Target, a DUF4082 domain-containing protein from Flavobacterium: MKTIKLYLIAVLGILSLVSCKNDDEFYNAVYISVPNLITIDTPGSYAVGDNVAFHTDFSRYQDENGLSTQLDIYITSQAESFGFAYRLEKETAPDVWTSILLNEDEYSVAEAVYQSGTMTYKCDKAIALTSAGEYRLSFGESYTGNQSTDLISRNPSNKTSVRITTNANSLDAQGYYYFTVN

Starting design, a 69-residue minibinder: QVELTPEQQRLFDDLKKRAPDVTYDYDEDFDDIYFSIKGDAGRYHRLYLKDKNYAYVYALARIILGEVQ

A model of the two together, with the target as the first chain:
């Protein structure tokens, strides 16, 4: 039982099991890396009243590191959604950045919600820009660096949890998409 | 038992308010401290702290707990 589950988890993804505490629950997680699952809309300019927007629209079938077959992340996790963090900041003084959505350092949460008709996880987030200035959007950082972020499967029952490392387009080396609102 | 830095202790205390069952331990193989958080379906998730932005760690914890904005 545990040995079979451990092999399946290891075959489906990289799961470093270095502690004996809660072995059954730890063994029921799959980690994969799939680039470019978050898309930022990058128009040439922004004006007050426009939105900054980002999206997901990714298949339940994803490539798994080192395997020739795809992982079905929906069957694996039974996830109704994948959650991920984001933060929108405005420059309120030279090199002073203030989050405009929540408390200064706190991230907001977005969801990529399962669409049974297309077998995809979809997020469409649009944030109204109510003042002119310099802005930056970021998605936090995963263990692989500033440009990476984590998608975490939600609604895992006794099924395997799935965590995906991905990235958005147009992030600089520090993980920011900078833009100006006129 | 491993000791948290003051900043890590504040993060843990804040997280404890939302997730009373949260625990932490030291992972010798990764040389890292992790928080163990029980998600909506009763499954535990690990969040490792080394070289992480703690505001981001807190956001991941909120995702695990089923919070949405």
């Amino acid at each position: 039982m545990k040995t079979i589950k451990l092999y399946l988890i290891a075959v489906l993804g990289i799961l470093s099991l270095v502690s004996c505490k809660n072995d059954d629950e730890f063994y029921n997680a799959v980690y994969i890396s799939v680039p470019n699952l978050i898309t930022i809309d990058t128009p040439g300019s922004y004006a007050v009243g426009d939105n900054v927007a980002f999206h997901t629209d990714f298949s339940r079938y994803q490539d798994e590191n080192g395997l020739s077959t795809q992982l079905d992340i929906y069957i694996t996790s039974q996830a109704e959604s994948f959650g991920f963090a984001y933060r929108l900041e405005k420059e309120t003084a030279p090199d002073v950045w203030t989050s405009i959505l929540l408390n200064e350092d706190e991230y907001s949460v977005a969801e990529a919600v399962y669409q049974s008709g297309t077998m995809t996880y979809k997020c469409d987030k649009a944030i109204a820009l109510t003042s002119a200035g310099e802005y930056r959007l970021s998605f936090g950082e995963s263990y692989t660096g500033n440009q990476s972020t984590d998608l975490i499967s939600r609604n895992p029952s006794n099924k395997t949890s799935v965590r995906i490392t991905t990235n958005a387009n147009s992030l600089d080396a520090q993980g920011y998409y900078y833009f100006t609102v006129n | 038992q491993v000791e948290l830095t003051p900043e890590q202790q504040r993060l843990f205390d804040d997280l404890k308010k939302r997730a009373p069952d949260v625990t932490y331990d030291y992972d010798e193989d990764f040389d890292d401290i992790y928080f163990s958080i029980k998600g909506d379906a009763g499954r535990y998730h690990r969040l490792y702290l080394k070289d992480k932005n703690y505001a981001y760690v807190y956001a991941l914890a909120r995702i695990i707990l089923g919070e949405v904005q």

The site was a patch of target strands and neighbouring loops. In the starting model, the binder's second helix lay across target Ala85, Tyr107, Val109 and Ile152, while its third strand made a backbone hydrogen bond to target Arg163. All structures and outcomes here were computed, so they are predictions of binding and not measurements.

## Variant 1: positions 30, 45 and 62

Phe30 to Leu, His45 to Tyr and Arg62 to Ala were together predicted to be strongly deleterious relative to the starting design, which remained the incumbent. Binder Arg62, in the second helix, had formed a salt bridge with target Glu106 and a hydrogen bond to the backbone of Tyr107. His45, in the binder's third strand, had only grazed target Ser161 and Arg163, and loop residue Phe30 had no lasting contact. The variant could not be placed reliably on the target. Losing the arginine's polar contacts is a plausible cause, but the mutations were not separated.

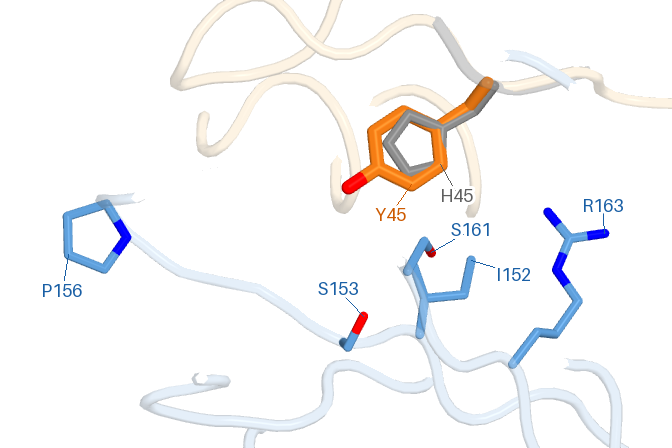
His45 to Tyr beside target Ile152, Ser161 and Arg163, with the old side chain in gray, the new one in orange and target residues in blue. In every panel, a dashed line is a polar contact in that particular model; the description keeps to bonds found in a majority of the models.

## Variant 2: position 30

Phe30 to Tyr was predicted to be neutral, and the incumbent stayed. Neither ring made steady contact with the target from this binder loop, so the added hydroxyl apparently had no partner there. Elsewhere, binder Arg43 lost its hydrogen bond to the backbone of target Lys159, at no evident cost.

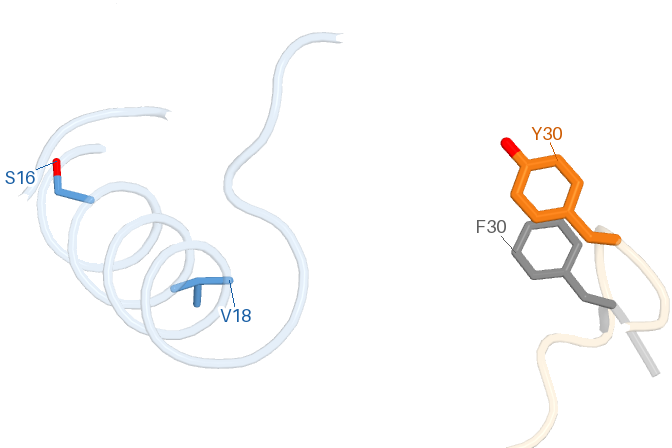
Phe30 to Tyr, shown with target Ser16 and Val18.

## Variant 3: position 46

Arg46 to Leu left the modelled interface about as good as before and was not carried forward. In the binder's third strand, arginine had rested against target Phe26 and made a backbone hydrogen bond to Arg163. Leucine gave up the packing but kept the bond, suggesting that the main chain mattered more here than the side chain. Binder Tyr56 also lost its hydrogen bond to target Thr149.

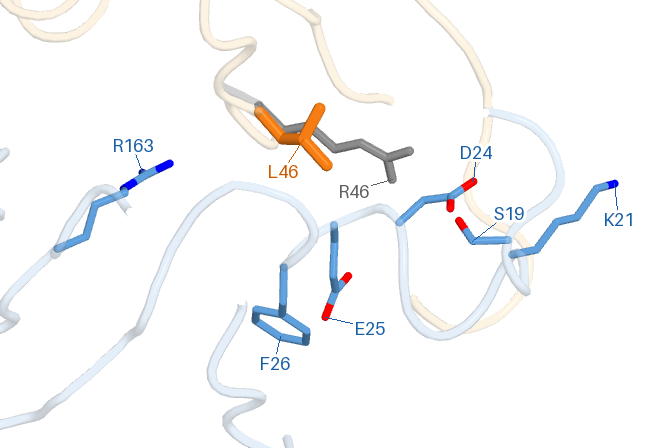
Arg46 to Leu near target Asp24, Glu25, Phe26 and Arg163.

## Variant 4: position 59

With Ala59 to Arg, the modelled interface deteriorated sharply, and the mutation was dropped. The alanine had sat on the binder's second helix against target Tyr107, whereas the variant had no dependable binding geometry. A methyl group lets a helix approach an aromatic ring closely, and a long, charged side chain probably did not fit the same space.

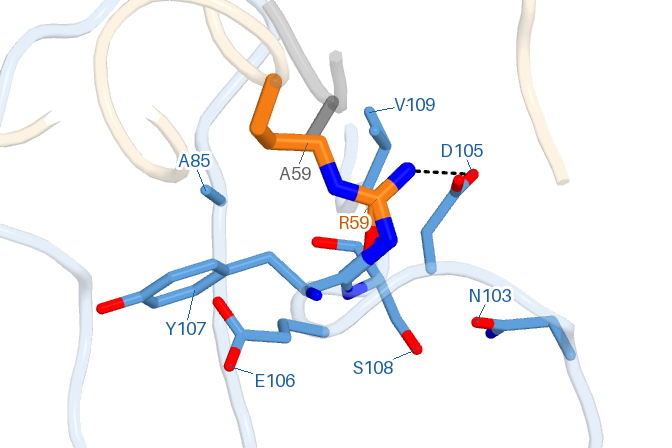
Ala59 to Arg among target Ala85, Asp105, Tyr107 and Val109.

## Variant 5: position 40

Asp40 to Glu was predicted to be beneficial, and this variant became the incumbent. Aspartate in this binder loop had made no consistent contact. Glutamate formed a salt bridge with target Arg154, packed against Asn155 and hydrogen-bonded to that residue's backbone. One extra methylene seems to have brought the same charge within reach. Farther away, binder Lys52 and Ala55 gained packing with target Glu141 and Glu106 respectively, and binder Arg62 paired with target Asp105.

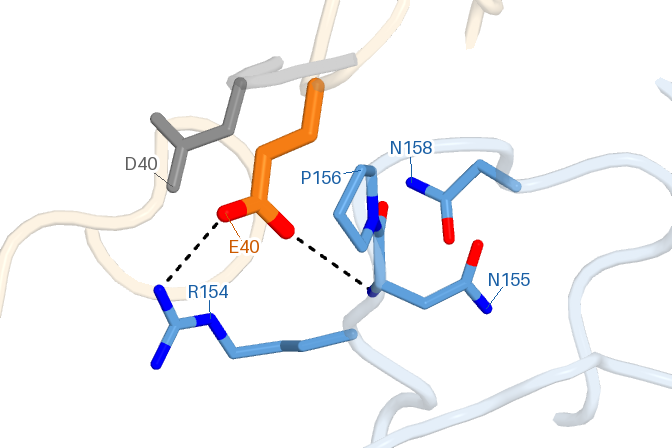
Asp40 to Glu beside target Arg154, Asn155, Pro156 and Asn158.

## Variant 6: positions 44, 52 and 63

Combining Tyr44 to Glu, Lys52 to His and Ile63 to Glu was predicted to be highly deleterious, so the incumbent stood. Binder Tyr44, in the third strand, had contacted target Glu25, and loop residue Lys52 had contacted target Glu141. Ile63, on the binder's second helix, had nestled among target Gly83, Phe84, Val109, Ile152 and Arg154. No convincing complex emerged for the variant. Burying a carboxylate in that mostly nonpolar pocket could explain this, although an acid at position 44 might also have repelled target Glu25.

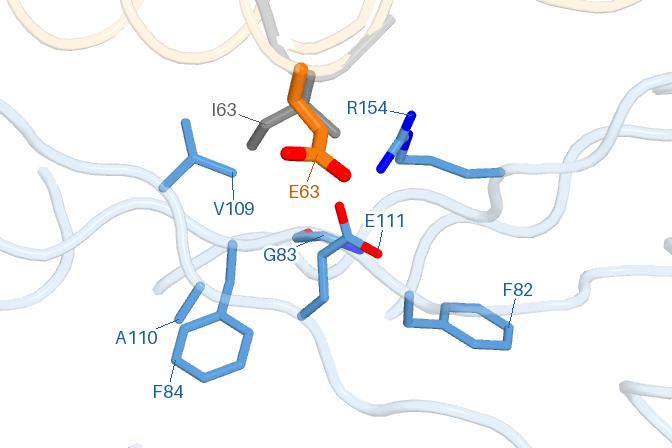
Ile63 to Glu, with the variant laid onto the earlier design's pose, among target Gly83, Phe84, Val109 and Arg154.

## Variant 7: position 66

The modelled interface deteriorated with Gly66 to Tyr, which was not kept. Glycine, in the loop after the binder's second helix, had made a backbone hydrogen bond to target Arg154. Tyrosine leaned against that arginine instead, and the salt bridge from binder Glu40 to the same residue disappeared. The ring's packing apparently did not repay the lost polar interactions, and the loop may have needed glycine's flexibility.

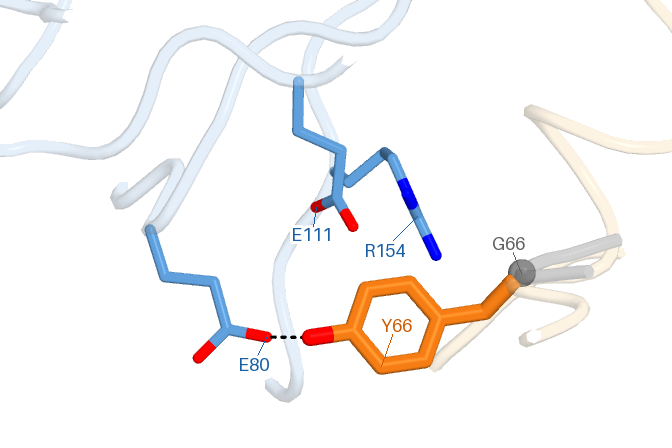
Gly66 to Tyr with target Glu80, Glu111 and Arg154.

## Variant 8: position 56

Tyr56 to Ile was predicted to be severely deleterious and was set aside. From the binder's second helix, tyrosine had packed against target Ala85, Tyr107, Gly140 and Glu141 while hydrogen-bonding to Thr149 and Asp150. With isoleucine, the binder's placement became uncertain. A shorter, branched side chain offers neither a flat ring nor a hydroxyl, so hydrophobic character alone was probably insufficient here.

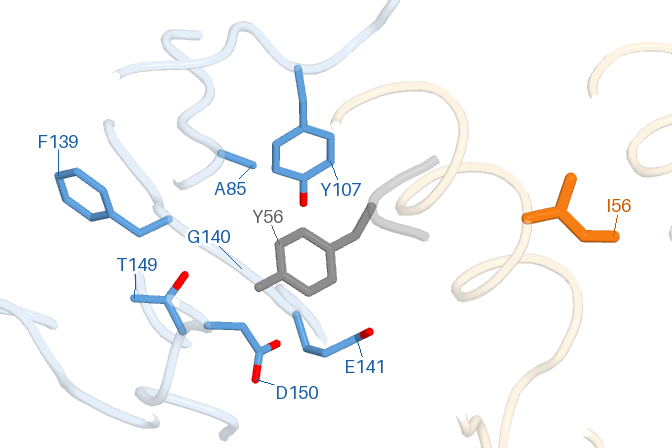
Tyr56 to Ile, superimposed on the earlier design's pose, near target Ala85, Tyr107, Thr149 and Asp150.

## Variant 9: position 63

Ile63 to Arg caused a large deterioration in the modelled interface, leaving the incumbent in place. The binder's isoleucine had filled the pocket around target Phe84, Val109 and Ile152, and the arginine variant found no reliable fit. Variants carrying either charge at this position had now fared badly, consistent with a pocket suited to a compact nonpolar side chain, though only arginine was tested alone.

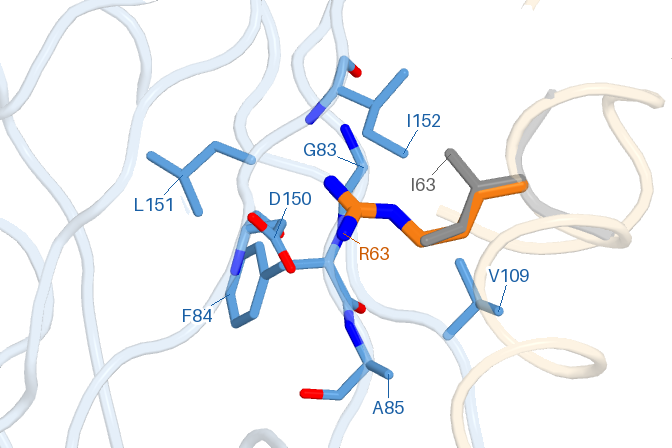
Ile63 to Arg, overlaid on the earlier design's pose, among target Gly83, Phe84, Val109 and Ile152.

## Variant 10: positions 40, 45 and 64

Glu40 to Tyr, His45 to Met and Ile64 to Glu were jointly predicted to be strongly deleterious, and none was retained. Binder Tyr40 packed against target Arg154 but lacked glutamate's salt bridge and its contacts with Asn155. Met45, like the histidine, only brushed the target. On the second helix, Glu64 exchanged packing with target Ile152 for a salt bridge to Arg163.

Binder Arg43, Lys52 and Leu60 also lost contacts with target Asn158, Glu141 and Asp150 respectively. The new charge pair evidently did not offset these losses, but no single mutation could be blamed.

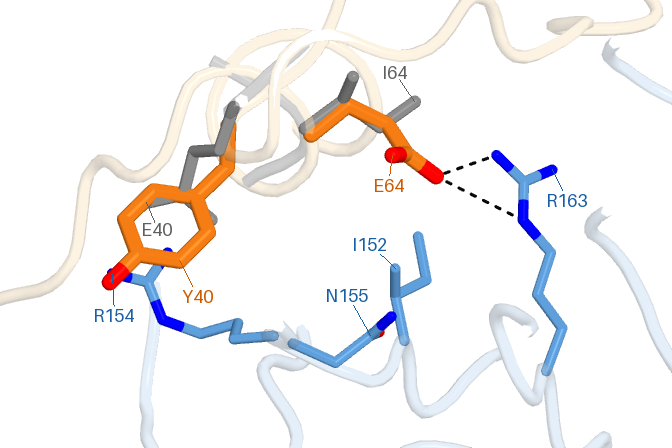
Glu40 to Tyr and Ile64 to Glu, with the old binder laid onto the new pose, beside target Ile152, Arg154, Asn155 and Arg163.

## Variant 11: position 51

With Asp51 to Ile the modelled interface improved, giving a new incumbent that also carried Glu40. Aspartate in this binder loop had scarcely reached target Glu141, whereas isoleucine packed against both Glu141 and Ser142. Replacing an acid near another acid with a nonpolar group may have let the loops settle together.

Target Tyr143 also joined the interface, hydrogen-bonding to binder Asp32 and packing with binder Tyr48 and Lys50. These gains seem to have outweighed the loss of binder Lys52's contact with target Glu141, along with a Tyr56 hydrogen bond and Leu60 packing to target Asp150.

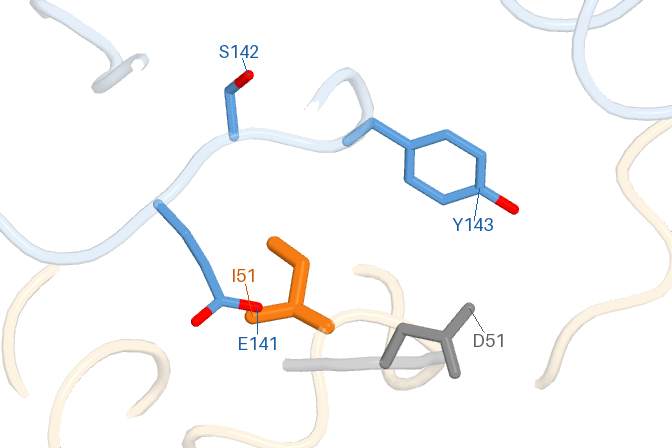
Asp51 to Ile, with the old binder laid onto the new pose, next to target Glu141, Ser142 and Tyr143.

## Variant 12: positions 31, 36 and 66

Under Asp31 to Trp, Ser36 to Arg and Gly66 to Asp, the modelled interface deteriorated greatly, and the incumbent was retained. Asp31 and Ser36, in the binder's second strand, had made no stable target contacts, while Gly66 had bonded through its backbone to target Arg154. The variant yielded no trustworthy arrangement. Disturbing the glycine loop would agree with variant 7, but the two bulky strand mutations might equally have disrupted the binder's fold.

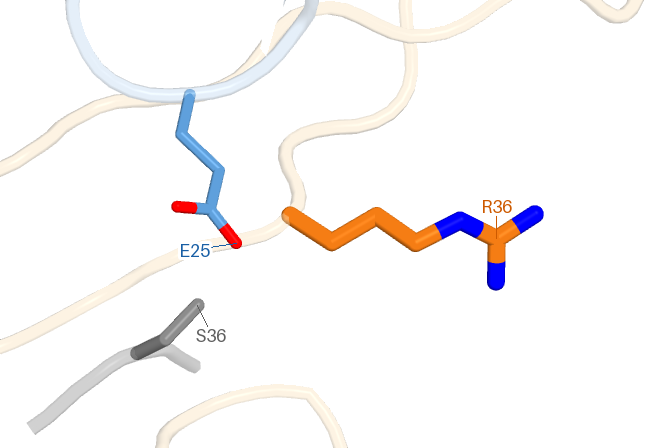
Ser36 to Arg, placed on the earlier design's pose, with target Glu25.

## Variant 13: positions 43, 44 and 45

Arg43 to Glu, Tyr44 to Phe and His45 to Asn were predicted to be beneficial as a set, and all three entered the incumbent. Along the binder's third strand, Glu43 packed against target Pro156 and Lys159, replacing arginine's hydrogen bond to the Lys159 backbone. Phe44 only skimmed target Asp24, Tyr27 and Ser161, where tyrosine had rested on Glu25. Asn45 turned a glancing contact with target Ser161 into a hydrogen bond.

Nearby, binder Ala41 gained packing with target Asn155 and Pro156, while binder Glu40 lost its hydrogen bond to Asn155. The new bond to Ser161 and a more compatible charge near Lys159 may both have helped, but their contributions were not isolated.

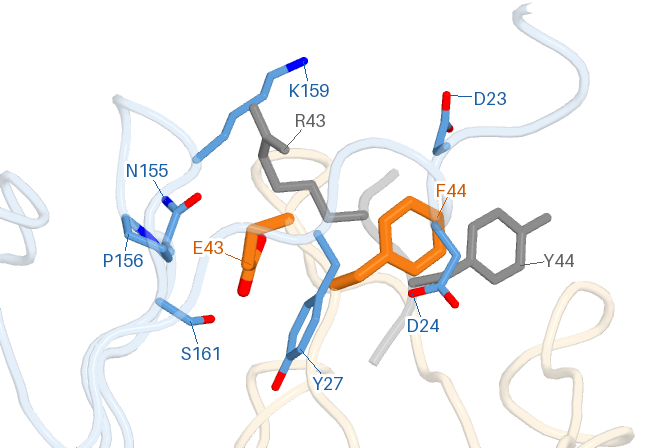
Arg43 to Glu and Tyr44 to Phe near target Asp24, Tyr27, Pro156, Lys159 and Ser161.

## Variant 14: position 41

Ala41 to Asp was predicted to be deleterious and was not adopted. Alanine in this binder loop had fitted against target Asn155 and Pro156, with a backbone hydrogen bond to Asn155. Aspartate made only faint contact along that target loop. Binder Glu43 also lost its packing with target Pro156, and Asn45 its bond to target Ser161, suggesting that the larger, charged group pushed the surfaces apart.

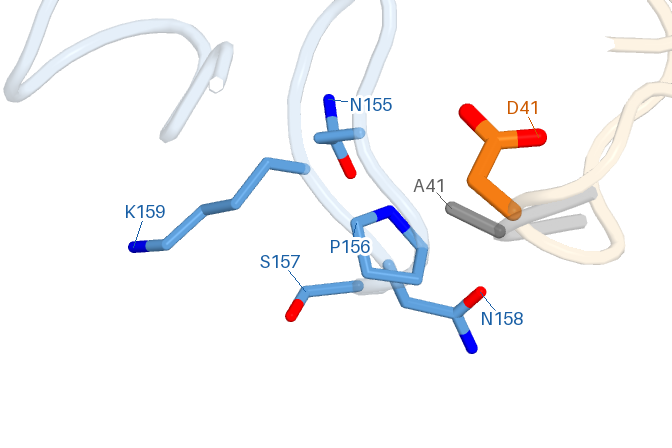
Ala41 to Asp alongside target Asn155, Pro156, Ser157 and Asn158.

## Variant 15: position 64

Ile64 to Glu alone made the modelled interface deteriorate steeply, so the incumbent was unchanged. The binder's isoleucine had covered target Ile152, and without it no well-defined complex was predicted. Glutamate had reached target Arg163 in variant 10, yet that variant also fared badly. Both results suggest that nonpolar packing here was worth more than a possible salt bridge.

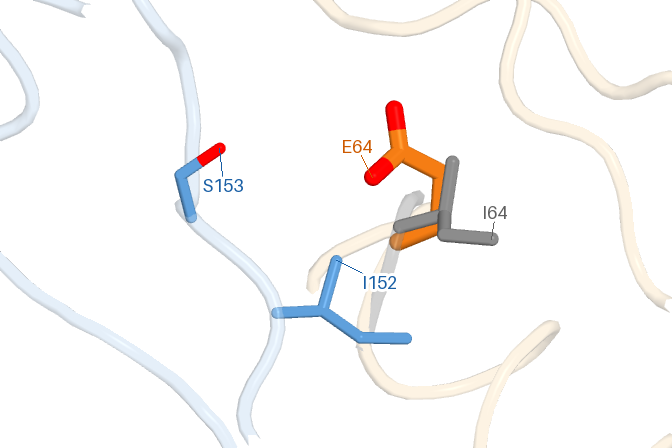
Ile64 to Glu, mapped onto the earlier design's pose, beside target Ile152 and Ser153.

## Final design and target preferences

The best design overall was variant 13: QVELTPEQQRLFDDLKKRAPDVTYDYDEDFDDIYFSIKGEAGEFNRLYLKIKNYAYVYALARIILGEVQ

It carried Asp40 to Glu, Arg43 to Glu, Tyr44 to Phe, His45 to Asn and Asp51 to Ile. Its interface was modelled with confidence and was predicted to be far better than the starting one.

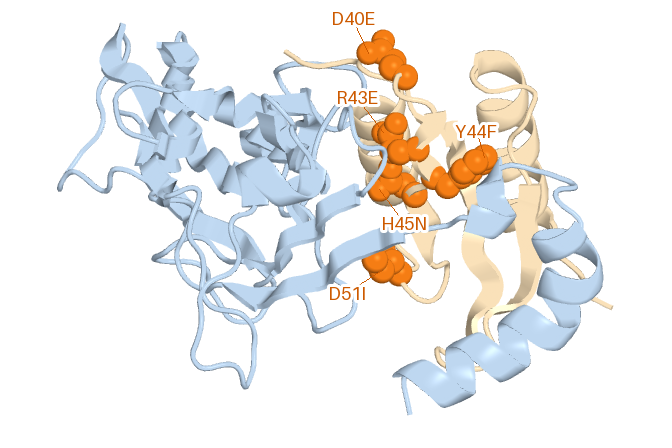
The whole final complex, with the target in pale blue, the binder in pale orange and side chains that differ from the start as orange spheres.

The predictions favored a core built on the binder's second helix: tyrosine at 56 for ring packing and hydrogen bonding, a small residue at 59 against target Tyr107, and nonpolar side chains at 63 and 64 over target Ile152. Binder Leu60 and Arg62 also contacted this region, though neither was mutated alone.

Around that core, they favored a nonpolar residue at 51 beside target Glu141 to Tyr143, and glutamate at 40, alanine at 41 and glycine at 66 along target Arg154 to Pro156. In the final model, Glu40 retained its packing with target Asn155 but not its salt bridge. On the third strand, Glu43, Phe44 and Asn45 were favored as a group, while position 46 kept its backbone bond with either arginine or leucine. The predictions disfavored charged side chains at 59, 63 and 64, loss of the tyrosine at 56, and larger residues at 41 and 66.